# Reshaping a nanobody against a DUF3828 protein

The target is a DUF3828 domain-containing protein from Enterobacterales: MRRLFLIAMIFTPLAHAEITAQQQAVKFYNWYIQQAADLKNPLASPNLSRYVESNTYSSLMKAYKADEIDVDYFTKVQNFDDKDWLQHISADKVITDPVCTNVYMTFGQADKKHVSTCFVKEKGEWKIRSVTDIQ

The starting binder is a nanobody: QVQLQESGGGLVQAGGSLRLSCAASGNTSNIYSSGWYRQAPGKEREFVAAIKSDGYTRYADSVKGRFTISRDNAKNTVYLQMNSLKPEDTAVYYCASGLGIYWGQGTQVTVSS

Every structure and outcome here is computed, not measured. Numbering runs sequentially along each chain, without an antibody scheme.

The nanobody sits across several target loops and helices. Its CDR1 meets target Asn79, Phe80 and Asp81. CDR2 surrounds target Leu39 and forms salt bridges with Asp82 and Lys83. CDR3 sets Leu99 against target Ala36 and Phe80, and Ile101 against target Leu43 and Ile69. Below, substituted residues are always the binder's, and their contact partners the target's.

## Candidate 1

The substitutions are Tyr56 to Phe and Ser97 to Arg. Tyr56 lies against target Asp38 and Leu39, while Ser97 hydrogen-bonds to Asn79. With both in place, predicted binding stays about level, so the starting design stands. Phe56 keeps both contacts, suggesting the hydroxyl is dispensable. Arg97 finds no lasting partner.

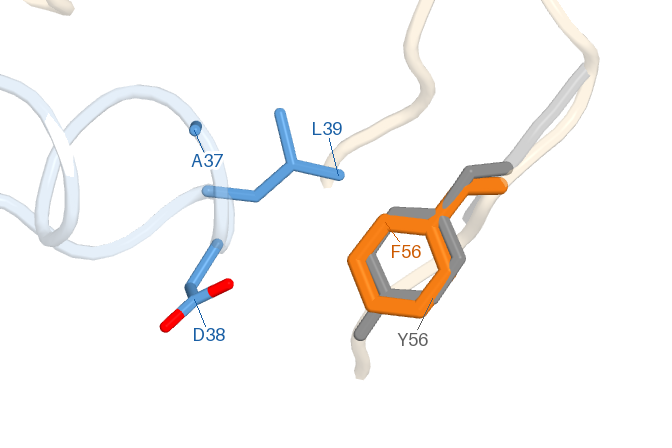
Tyr56 to Phe beside target Asp38 and Leu39, with the old side chain gray, the new one orange and the target blue. In every panel, a dashed line is a polar contact in that particular model; some don't hold up in repeat predictions, and the text doesn't count them.

## Candidate 2

Next come Ser33 to Phe and Ser53 to Thr. Ser33 makes a backbone hydrogen bond to target Asn79; Ser53 has no regular partner. This variant's predicted affinity rises far above that of the best design so far, and both substitutions carry forward. Phe33 keeps the bond and covers target Ala36, Leu39, Phe80 and Asp82, while Thr53 remains unengaged. Burying this largely nonpolar patch may help, though the two effects are not separated.

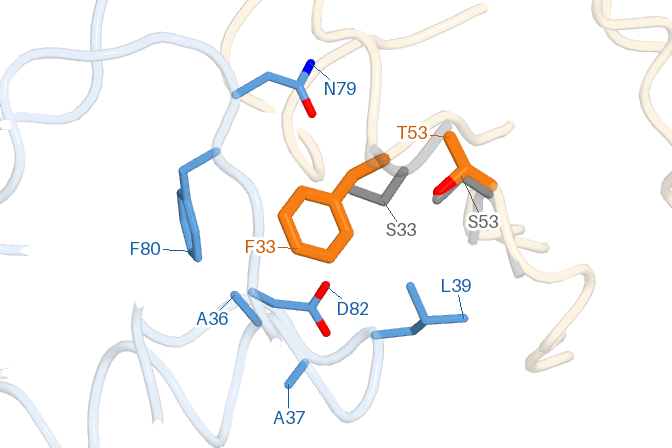
Ser33 to Phe and Ser53 to Thr, with target Ala36, Leu39, Phe80 and Asp82.

## Candidate 3

Arg58 to Lys changes a residue that rests on target Leu39 and Lys40 and hydrogen-bonds to the Leu39 backbone. With lysine, the modelled complex seems more loosely bound, so arginine stays. Lys58 retains only the Leu39 packing, probably because its shorter side chain reaches the backbone less readily.

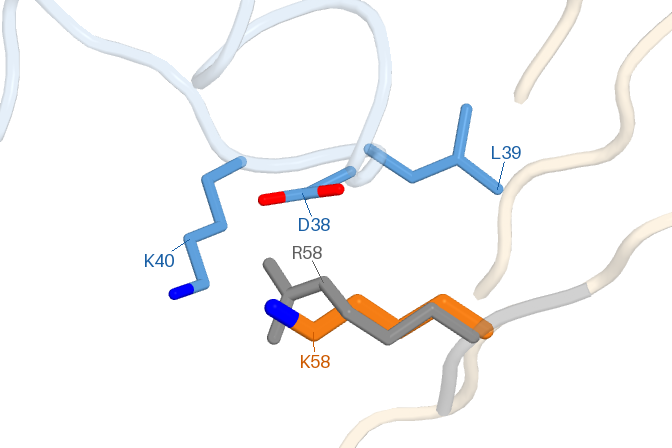
Arg58 to Lys, with target Leu39 and Lys40.

## Candidate 4

This combines Tyr32 to Trp, Arg58 to Gly and Ile101 to Met. The old residues meet target Asn79 through Asp81, Leu39 and Lys40, and Ile69 through Asp72, respectively. The complex is predicted to bind far less tightly than the best design so far, and the candidate is dropped. Trp32 preserves its contacts and Met101 touches target Leu43 and Asp72, but Gly58 only grazes Leu39. Losing the arginine plausibly contributes.

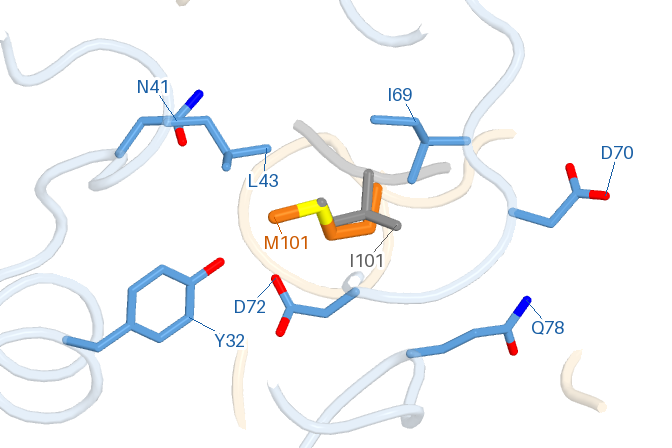
Ile101 to Met, with target Leu43, Ile69 and Asp72.

## Candidate 5

Here we have Phe33 to Trp and Gly100 to Leu. Phe33 covers the patch around target Ala36 and Phe80, while Gly100 skims Asn41 and Tyr64. This binder is expected to stick far worse than the best design so far and is discarded. Its pose is too uncertain for contacts to explain why.

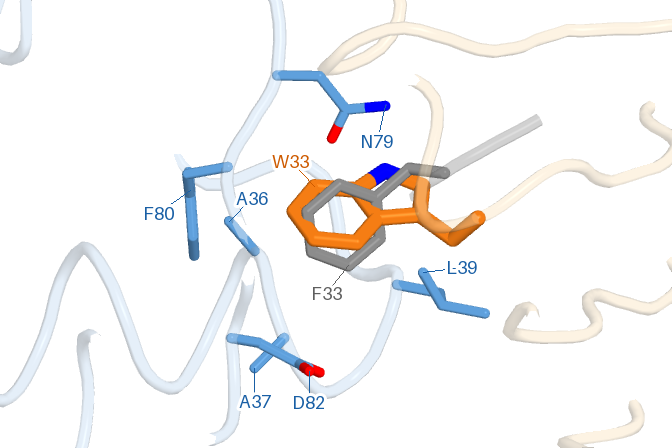
Phe33 to Trp, with target Ala36, Leu39 and Phe80.

## Candidate 6

The substitutions are Asn30 to Ile, Gly98 to Ile and Gly100 to Leu. The old residues only brush the target, around Gln78, Asn79, Asn41 and Tyr64. With these in place, predicted binding rises, and all three are kept. Ile30 makes a backbone hydrogen bond to target Asn79. Ile98 makes one to Asn41 and lies against Leu39 and Lys40, while Leu100 meets Asn41 and Tyr64. Together they may fill loosely packed space, and Leu100 is evidently tolerable in this setting.

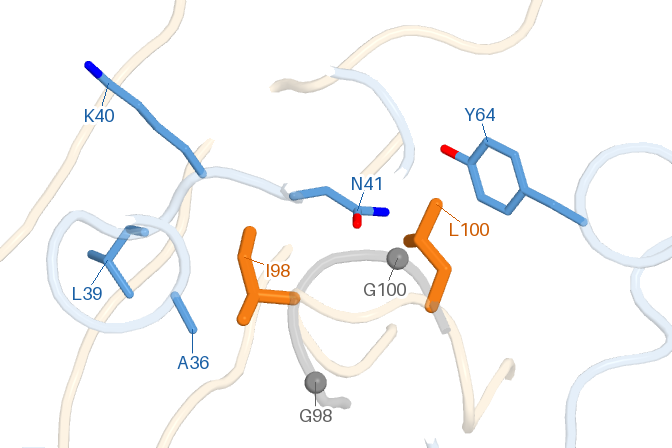
Gly98 to Ile and Gly100 to Leu near target Leu39, Asn41 and Tyr64, with the old binder overlaid on the new pose.

## Candidate 7

Ile51 to Leu accompanies Asp54 to Asn. Ile51 grazes target Leu39, and Asp54 forms a salt bridge with Lys83. The variant's computed affinity sinks far below that of the best design so far, so neither is kept. No reliable pose emerges. Neutralizing Asp54 is a plausible cause, but Leu51 could also disturb the loop.

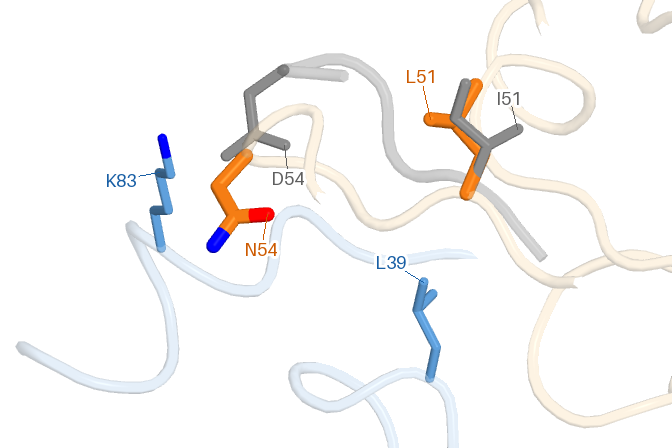
Ile51 to Leu and Asp54 to Asn near target Leu39 and Lys83, with the variant overlaid on the earlier pose.

## Candidate 8

Phe33 to Ser removes a ring that now touches target Ala36, Phe80 and Asp82. With serine restored, the modelled complex seems more tightly bound, and the reversion is kept. Ser33 hydrogen-bonds to Asp82. Phe33 had already lost its Leu39 and Asn79 contacts, so the preference here probably depends on the surrounding loops.

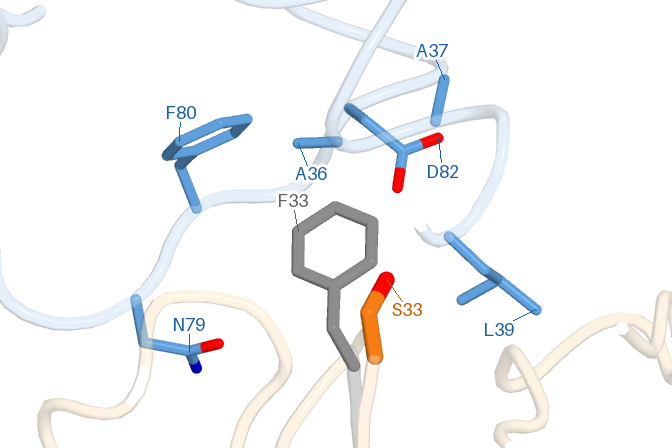
Phe33 to Ser, with target Ala36, Phe80 and Asp82.

## Candidate 9

Next are Ile101 to Val and Tyr102 to Arg. Both old residues touch target Gln78, and Ile101 also lies along Asp70 through Asp72. The complex is predicted to bind more tightly than the best design so far, and both carry forward. The pose shifts, placing Val101 against target Leu43 and Tyr64. Arg102 forms salt bridges with Asp67 and Asp70 and hydrogen-bonds to the Asp67 and Ile69 backbones. A positive charge likely suits this acidic loop, although neither substitution is tested alone.

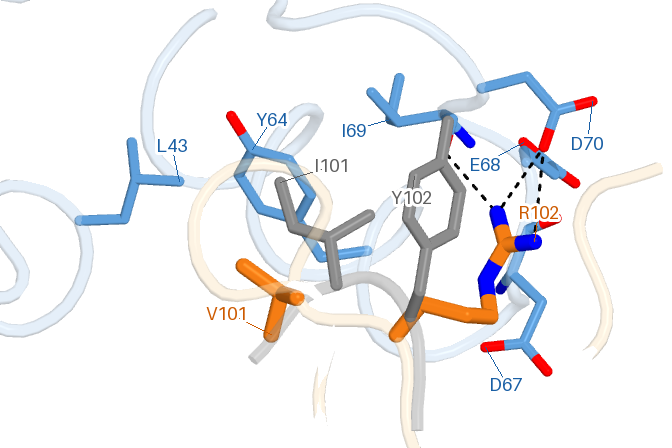
Ile101 to Val and Tyr102 to Arg near target Leu43, Tyr64, Asp67 and Asp70, with the old binder overlaid on the new pose.

## Candidate 10

This pairs Tyr32 to Gly with Leu99 to Met. Binder Tyr32 now hydrogen-bonds to target Ala36, Ala37, Gln78 and Asp82 and leans on Phe80. Leu99 sits among Ala36, Pro42, Asp72 and Phe80. This binder is expected to stick far worse than the best design so far and is set aside. In a shifted pose, Met99 still packs against the target, but Gly32 hardly reaches it. Losing the tyrosine's network is a likely contributor.

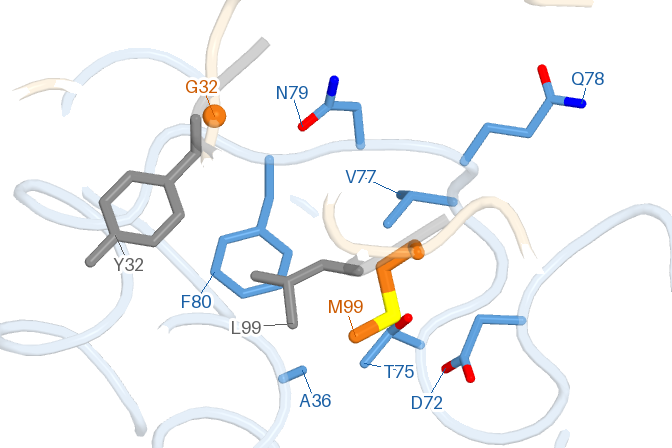
Tyr32 to Gly and Leu99 to Met near target Ala36, Gln78 and Phe80, with the old binder overlaid on the new pose.

## Candidate 11

The substitutions are Thr28 to Ser, Ile98 to Glu and Leu99 to Tyr. Thr28 skims target Gln78, Ile98 touches Asn41, and Leu99 occupies the Ala36 and Phe80 patch. With these in place, predicted binding falls sharply, and none is kept. The pose shifts: Ser28 brushes Asn79, Glu98 meets Asn79 and Phe80, and Tyr99 lacks the Pro42 and Asp72 contacts. Added charge and bulk may fit this patch poorly.

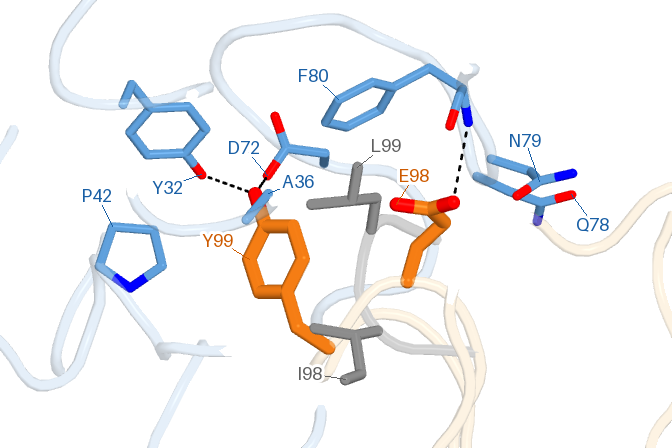
Ile98 to Glu and Leu99 to Tyr near target Ala36, Asn79 and Phe80, with the old binder overlaid on the new pose.

## Candidate 12

Here come Asn27 to Glu, Ser29 to Pro and Arg58 to Pro. Asn27 and Ser29 hydrogen-bond to target Gln78, and Arg58 to Leu39. The variant's predicted affinity sinks far below that of the best design so far, which stands. The binder docks differently, without those bonds. Proline lacks a backbone NH and restricts loop shape, which may contribute.

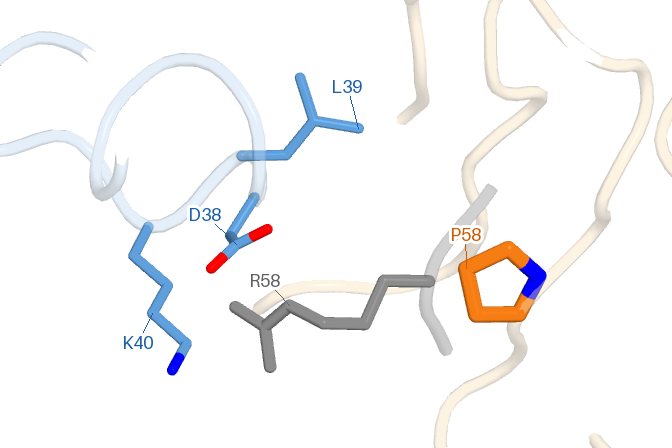
Arg58 to Pro, with target Asp38, Leu39 and Lys40.

## Candidate 13

Ile30 to Arg accompanies Tyr56 to Asn. Ile30 now only brushes target Gln78 and Asn79, while Tyr56 rests on Leu39. With this pair, the modelled complex seems more loosely bound, and neither is retained. In a different pose, Arg30 grazes Asn79 and Asn56 has no lasting contact. Uncovering Leu39 may be part of the cost.

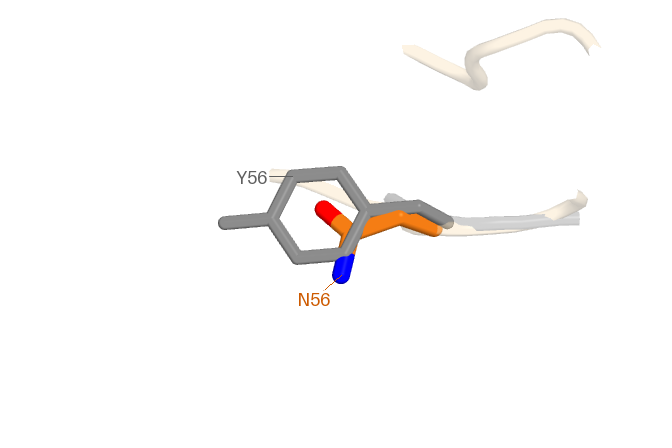
Tyr56 to Asn, with the old binder overlaid on the new pose and no target residue near enough to draw.

## Candidate 14

Ile31 to Ser changes a residue lying against target Gln78. The complex is predicted to bind far less tightly than the best design so far, so isoleucine stays. Ser31 loses the contact, the pose shifts, and binder Val2 and Asn27 lose their bonds to target Asp70 and Gln78. Ile31 probably helps brace the wider arrangement.

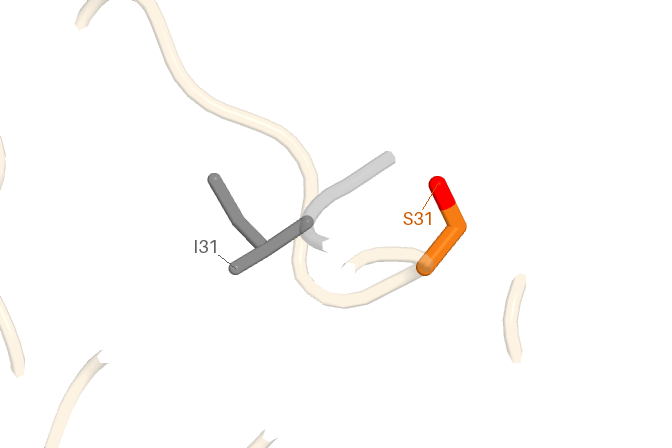
Ile31 to Ser, with the old binder overlaid on the new pose and no target residue near enough to draw.

## Candidate 15

Asp54 to Arg reverses a charge that pairs with target Lys83 but sits near Asp82. This binder is expected to stick far worse than the best design so far, so aspartate stays. Arg54 forms a salt bridge with target Asp81 instead, and the pose shifts, pulling binder Asn27 and Ile31 off Gln78. The new bridge apparently cannot repay those losses.

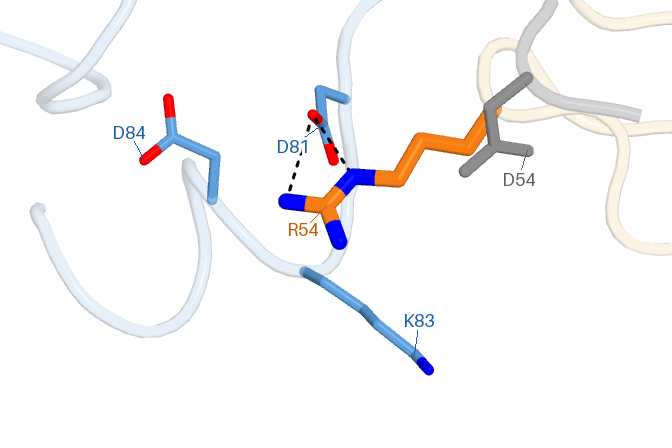
Asp54 to Arg near target Asp81, Lys83 and Asp84, with the old binder overlaid on the new pose.

## What this target wants

The overall best is candidate 9, confidently modelled and predicted to bind far better than the start. Its new residues are Ile30, Thr53, Ile98, Leu100, Val101 and Arg102.

Its sequence is: QVQLQESGGGLVQAGGSLRLSCAASGNTSIIYSSGWYRQAPGKEREFVAAIKTDGYTRYADSVKGRFTISRDNAKNTVYLQMNSLKPEDTAVYYCASILLVRWGQGTQVTVSS

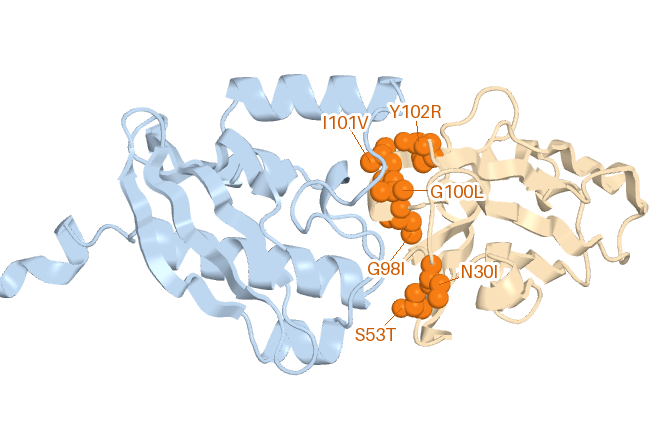
The final complex, with the target pale blue, the binder pale orange and side chains that differ from the start as orange spheres.

In CDR1, the predictions favor a bulky aliphatic Ile31 against target Gln78, and Tyr32 for both packing and hydrogen bonding around target Ala36 and Asp82. Position 33 depends on context, with serine preferred once CDR3 is bulkier. In CDR2, they favor an acid at 54 facing target Lys83, and a ring at 56 and arginine at 58 around target Leu39. Binder Lys52 bridges to target Asp82 but is never varied. In CDR3, they favor aliphatic residues from 98 to 101, followed by Arg102 against target Asp67 and Asp70.

The clearest predicted penalties come from serine at 31, arginine at 54 and lysine at 58, each tested alone. Removing the rings at 32 or 56, adding prolines, or introducing Trp33, Glu98 or Tyr99 also looks unfavorable, though that evidence comes only from combined substitutions.